Interviewer: The surface this binder covers is made of strands, loops and a helical stretch on a YlxR domain-containing protein from Pseudonocardiaceae. The binder is a nanobody, and numbering runs sequentially along each chain, with no antibody scheme.

The target sequence is: MVRRRGSVFTHDGPVRTCIGCRARTSYAELLRVVAVDGTVIPDTRRRLPGRGAWLHPDPQCLRNAEKRRAFPRALRARGALDVEGVREHVERFGKTVAGSPRDRHEARKQVDPS

The starting nanobody is: QVQLQESGGGLVQPGGSLRLSCAASGSIRYIFIMGWYRQVPGKERELVATISASGRTKFADSARGRFTISRGNAKNTVYLQMNNLKPEDTAVYYCWSIDYNDEVEKTWGQGTQVTVSS

How do they meet?

Designer: The binder's CDR1 lies against the target's Ile41, Pro42 and helix, CDR2 sits by Asp37, and CDR3 reaches from the helix to the loop bearing Thr44, Arg45 and Leu48. All structures and binding outcomes here are computed predictions, not measurements. Each trial is compared with the reference, the best design so far.

Interviewer: The first replacement is Phe32Trp, in CDR1. What happens?

Designer: Phe32 rests on the target's Ile41, Pro42 and Gly85. With tryptophan, predicted binding is much weaker, and no reliable pose emerges. The double ring is probably too bulky for this space between strand and helix.

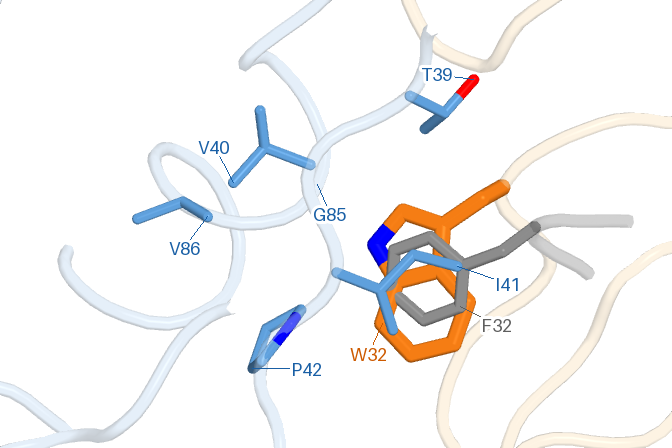
Phe32Trp near the target's Ile41, Pro42 and Gly85, with the old side chain gray, the new one orange and target residues blue. Each close-up shows one of several predicted models, with close polar atoms joined by dashes; the discussion ignores those that don't recur across predictions.

Interviewer: What about Thr50Val, Arg56Asn and Asp102Asn together?

Designer: Thr50 grazes the target's Asp37, Arg56 lies against Asp37 and Gly38, and Asp102 touches Phe93 and forms a salt bridge with Arg92. Predicted binding is weaker, and the pose is uncertain. Losing the salt bridge may matter, but the three replacements can't be separated.

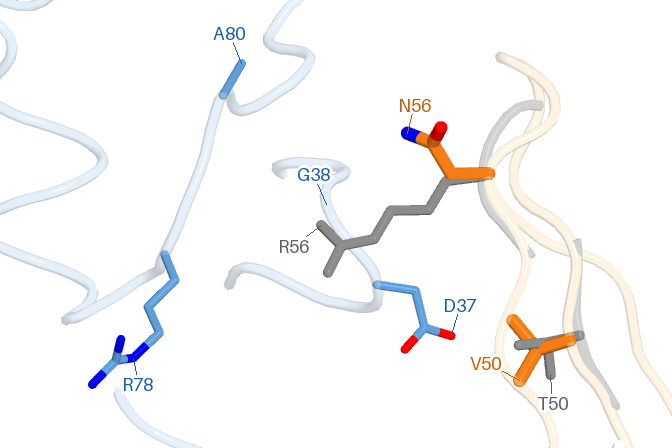
Arg56Asn and Thr50Val near the target's Asp37 and Gly38, with the variant laid onto the earlier pose.

Interviewer: And Arg56Asn paired with Lys106Met?

Designer: Arg56 has those same contacts, and Lys106 in CDR3 leans on the target's Leu48. The pair strengthens predicted binding and becomes the reference. Asn56 only brushes Asp37 and Gly38, Met106 stays against Leu48, and the binder's Glu103 gains a hydrogen bond to Thr44. Methionine plausibly suits a leucine neighbour, though neither replacement can take sole credit.

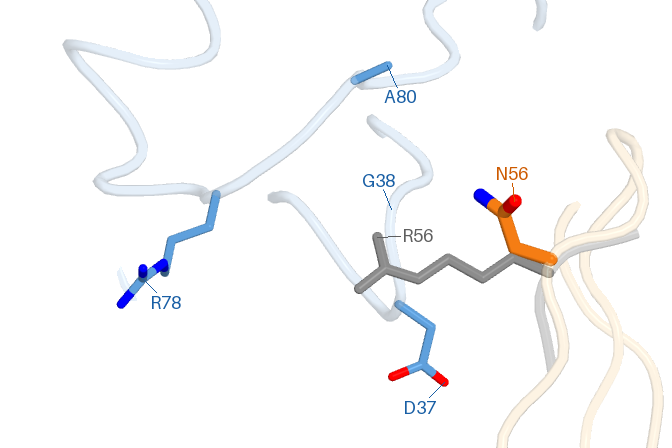
Arg56Asn beside the target's Asp37 and Gly38.

Interviewer: How does Val104Asn fare?

Designer: Val104 in CDR3 sits on the target's Ile41 and Pro42, with a backbone hydrogen bond to Thr44. Predicted binding falls sharply, leaving no trustworthy pose. A polar amide is probably a poor partner for that hydrophobic patch.

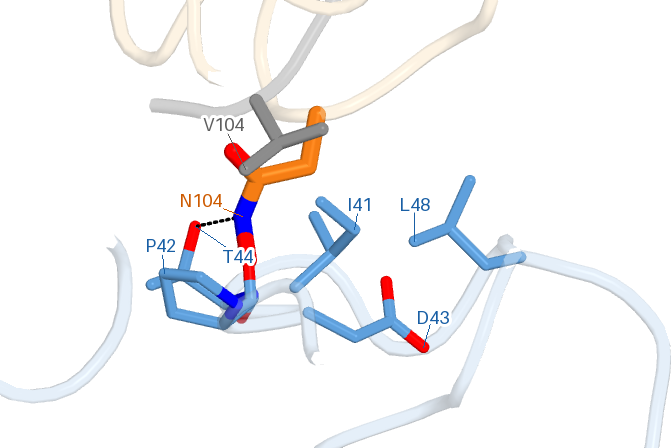
Val104Asn near the target's Ile41, Pro42 and Thr44.

Interviewer: What does Phe32Tyr do?

Designer: In the reference, Phe32 touches the target's Thr39, Ile41, Pro42 and Gly85. Predicted binding is stronger, so tyrosine is carried forward. Its ring keeps the last three contacts while its hydroxyl bonds to His89. The pose also shifts: the binder's Arg29 leaves the like-charged Arg92 for Phe93, and Ser52 bonds to Asp82. The gain may come from both the hydroxyl and this resettling.

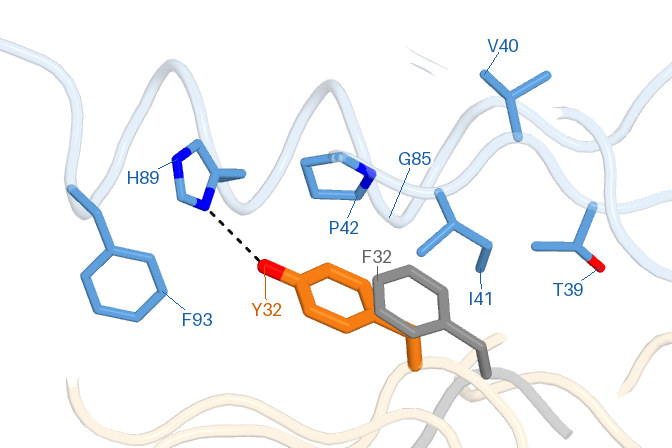
Phe32Tyr among the target's Ile41, Pro42, Gly85 and His89.

Interviewer: The next trial combines Arg29Ser, Tyr100Asp and Met106Glu. What do those positions touch?

Designer: Arg29 lies on the target's Phe93, Tyr100 on His89 and Phe93, and Met106 on Leu48. The result is far weaker predicted binding. Asp100 makes a salt bridge with Arg92, but Ser29 and Glu106 hardly reach the target, and the binder's Tyr32 loses its bond to His89. The new charge pair apparently cannot replace so much packing.

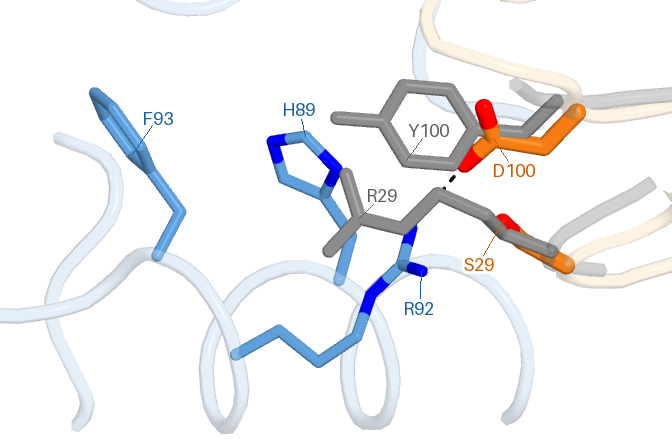
Tyr100Asp and Arg29Ser by the target's His89, Arg92 and Phe93.

Interviewer: Then Arg29Phe with Ile98Phe?

Designer: Arg29 contacts the target's Phe93, while Ile98 in CDR3 nestles against Val36 and Ile41. Predicted binding weakens greatly, and the binder has no dependable placement. A rigid ring at 98 might crowd the strands, although either replacement could be responsible.

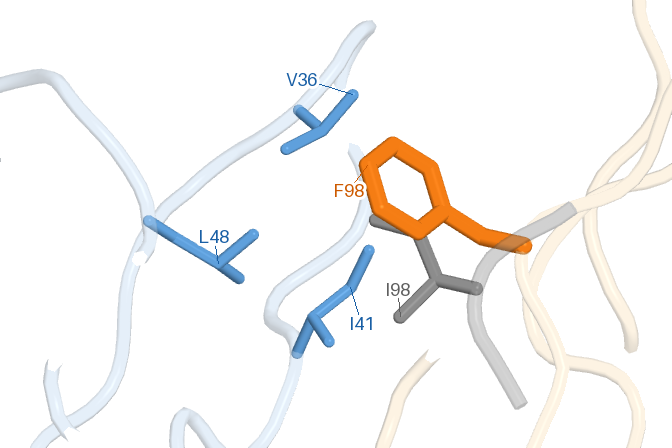
Ile98Phe near the target's Val36, Ile41 and Leu48.

Interviewer: What comes of Thr50Ser, Ser52Gly and Met106Lys?

Designer: Thr50 skims the target's Asp37, Ser52 bonds to Asp82, and Met106 meets Leu48. Predicted binding is about the same, and the reference stays. Gly52 and Lys106 make only faint contact, and the binder's Tyr32 loses its His89 bond. Meanwhile Ser50 bonds to Asp37, the backbone of Ser54 to Asp82, and Asn56 to Thr39, so gains and losses may cancel.

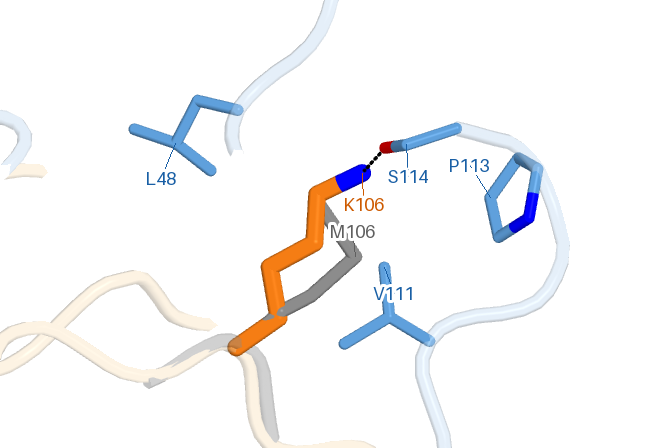
Met106Lys near the target's Leu48, with the old binder laid onto the new pose.

Interviewer: And Val104Phe?

Designer: Val104 now rests on the target's Pro42 and Thr44, keeping its backbone bond. Predicted binding is much weaker, with no convincing pose. Taken with the asparagine result, this suggests the site needs a side chain that is both nonpolar and compact.

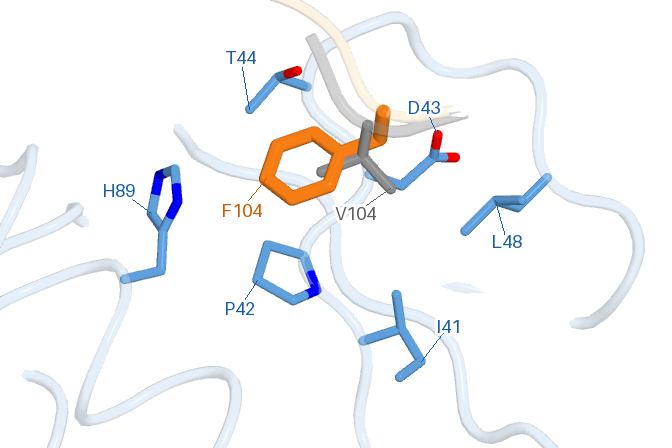
Val104Phe near the target's Pro42 and Thr44.

Interviewer: What about its neighbour, with Glu103Gly?

Designer: Glu103 hydrogen-bonds to the target's Thr44 and lies along Arg45. Predicted binding comes out stronger, making this the reference. Gly103 scarcely touches either residue, so the contacts don't explain the gain. Perhaps glycine lets CDR3 bend more comfortably.

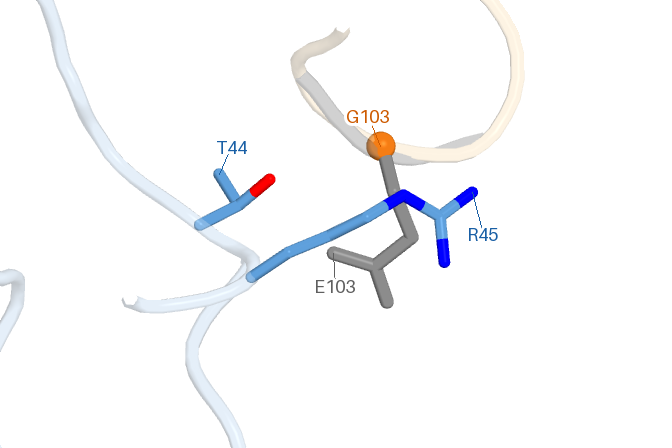
Glu103Gly beside the target's Thr44 and Arg45.

Interviewer: How does Tyr32Trp turn out?

Designer: Tyr32 covers the target's Ile41, Pro42 and Gly85 and bonds to His89. Predicted binding drops steeply, and no pose is credible. Tryptophan gives the same result in two backgrounds, which supports a size limit here.

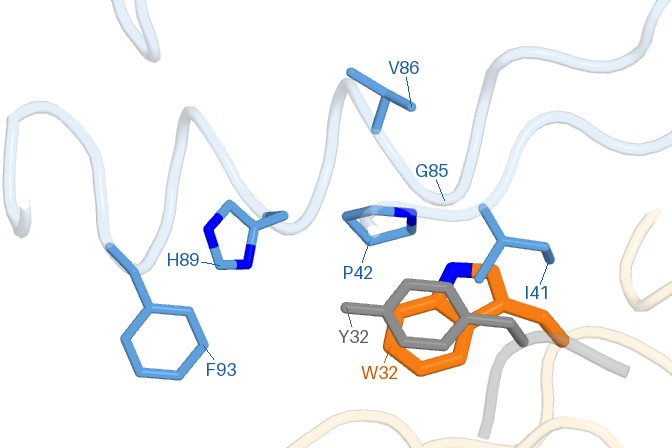
Tyr32Trp near the target's Ile41, Pro42, Gly85 and His89.

Interviewer: Over in CDR2, what does Ser54Asp do?

Designer: Ser54 has a hydrogen bond to the target's Asp82. The replacement weakens predicted binding. Asp54 presses against Glu84 and sits near Asp82, so it probably trades a useful bond for repulsion from two acids.

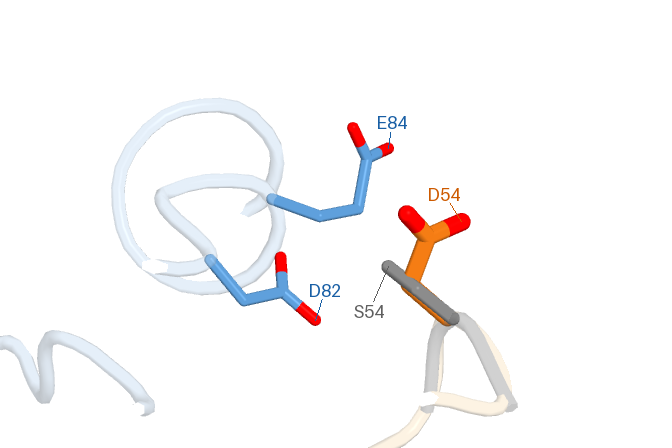
Ser54Asp beside the target's Asp82 and Glu84.

Interviewer: And Thr50Tyr?

Designer: Thr50 makes only glancing contact with the target's Asp37. With tyrosine, predicted binding is far weaker. Tyr50 does bond to the backbone of the target's Val36, so the contacts alone don't account for this. The large ring may hinder a close approach.

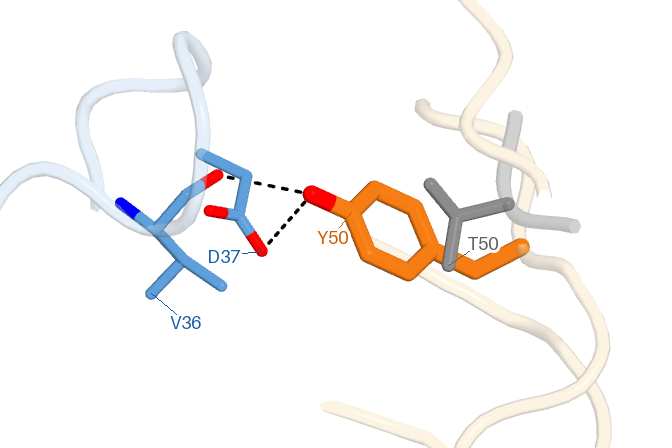
Thr50Tyr by the target's Val36 and Asp37.

Interviewer: What happens with Tyr32Lys, Ser52Gly and Ser54Tyr?

Designer: Tyr32 spans the target's Ile41, Pro42, Gly85 and His89, and both serines bond to Asp82. Predicted binding suffers heavily, and the pose is unresolved. Putting a charge on a largely nonpolar patch and removing both serine hydroxyls could each contribute.

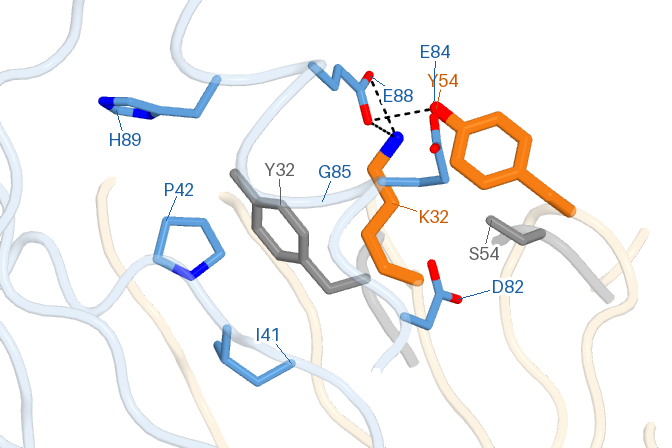
Tyr32Lys and Ser54Tyr near the target's Ile41, Pro42, Asp82 and His89.

Interviewer: And Tyr32Leu, Ser52Gly and Gly103Asn?

Designer: Tyr32 and Ser52 start with those same contacts, and Gly103 is just within reach of the target's Thr44 and Arg45. This trial gives much weaker predicted binding. Leu32 keeps Ile41 and Gly85 but loses Pro42 and His89, and Gly52 gives up the Asp82 bond. The pose shifts, drawing the binder's Arg29 and Tyr30 off Phe93 and returning Arg29 toward Arg92. Asn103 bonds to Thr44 and Arg45, apparently too little to compensate.

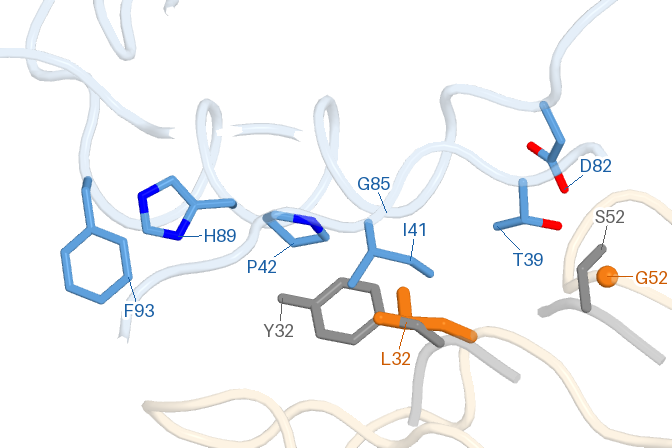
Tyr32Leu and Ser52Gly near the target's Ile41, Pro42, Asp82 and His89.

Interviewer: How about Ser52Asn, Lys58Ser and Met106Glu?

Designer: Ser52 bonds to the target's Asp82, Lys58 forms a salt bridge with Asp37, and Met106 touches Leu48. Predicted binding is stronger, and all three enter the reference. Asn52 bonds to both Thr39 and Asp82, and Ser58 to Asp37. Glu106 has no lasting contact, but the binder's Ile98 picks up Leu48, while its Ile33 leaves the strands. The extended hydrogen-bond network is a plausible cause, though no replacement is isolated.

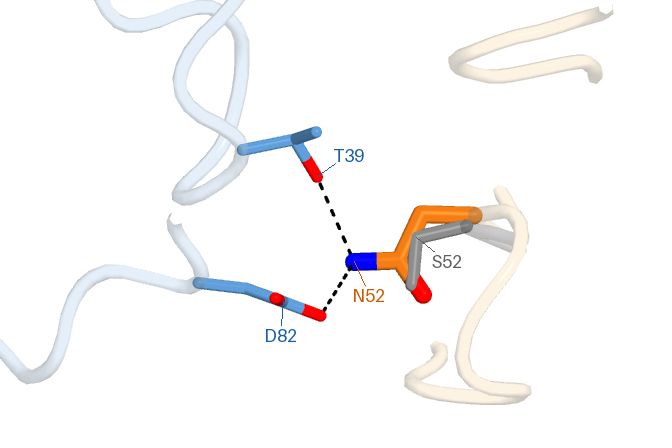
Ser52Asn with the target's Thr39 and Asp82.

Interviewer: What does Ser54Leu bring?

Designer: Ser54 still bonds to the target's Asp82. Leucine makes predicted binding weaker. It lies against Asp82 and Glu84 without bonding to them. Like aspartate, it lacks serine's donor hydroxyl, which may be the common cause.

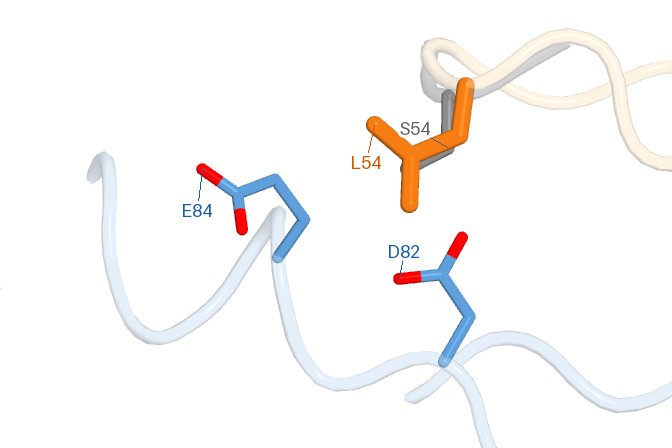
Ser54Leu beside the target's Asp82 and Glu84.

Interviewer: And Asn56Asp?

Designer: Asn56 also bonds to the target's Asp82. Predicted binding is essentially unchanged, and the reference keeps asparagine. Asp56 loses the bond and puts a like charge near Asp82, so the contacts don't explain this tolerance.

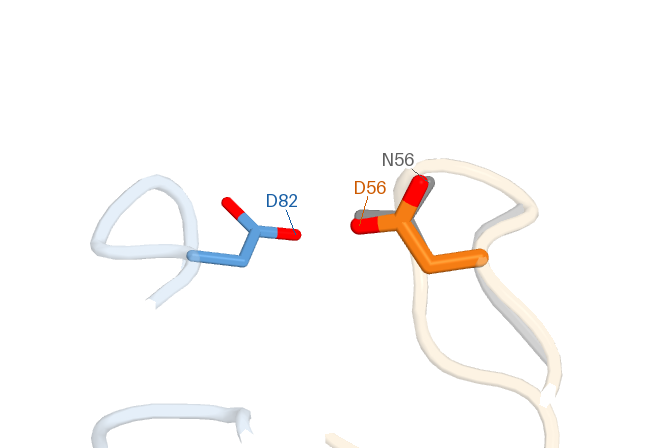
Asn56Asp beside the target's Asp82.

Interviewer: Which design is best overall?

Designer: It is the current reference, carrying Phe32Tyr, Ser52Asn, Arg56Asn, Lys58Ser, Glu103Gly and, by way of methionine, Lys106Glu. Its predicted binding is far stronger than the start's, and its interface is modelled with confidence.

Its sequence is: QVQLQESGGGLVQPGGSLRLSCAASGSIRYIYIMGWYRQVPGKERELVATINASGNTSFADSARGRFTISRGNAKNTVYLQMNNLKPEDTAVYYCWSIDYNDGVEETWGQGTQVTVSS

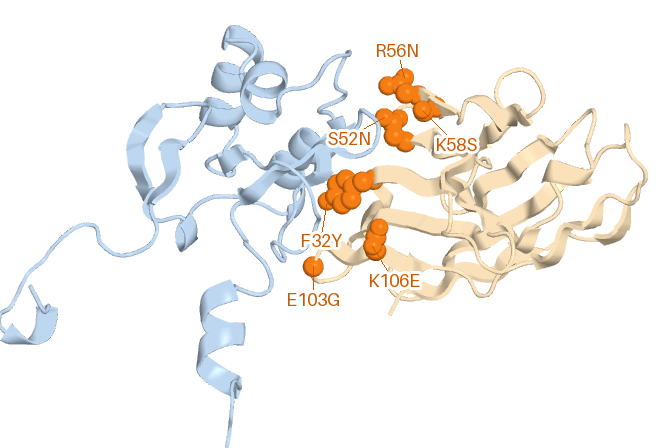
The final complex, with the target pale blue, the binder pale orange and side chains that differ from the start as orange spheres.

Interviewer: So what does this target want from a binder?

Designer: The predictions favor closely fitted packing over the target's Ile41 and Pro42. At binder position 32, that means a single aromatic ring, preferably tyrosine, although its His89 bond is absent from the final model. At 104, it means compact valine, with its backbone bonded to Thr44.

Around these, the binder's Arg29, Tyr30 and Tyr100 cover the target's Phe93, Trp96 and Ile98 meet Val36, and Glu105 pairs with Arg45, though none of these is varied alone. Glycine is favored over glutamate at 103. In CDR2, the predictions favor small, neutral hydrogen-bond donors: Thr50 and Ser58 for the target's Asp37, and Asn52, Ser54 and Asn56 for Asp82, with 56 also tolerating aspartate.

They argue against tryptophan at 32, tyrosine at 50, asparagine or phenylalanine at 104, and aspartate or leucine at 54. They also argue against giving up established packing for a new salt bridge or hydrogen bond.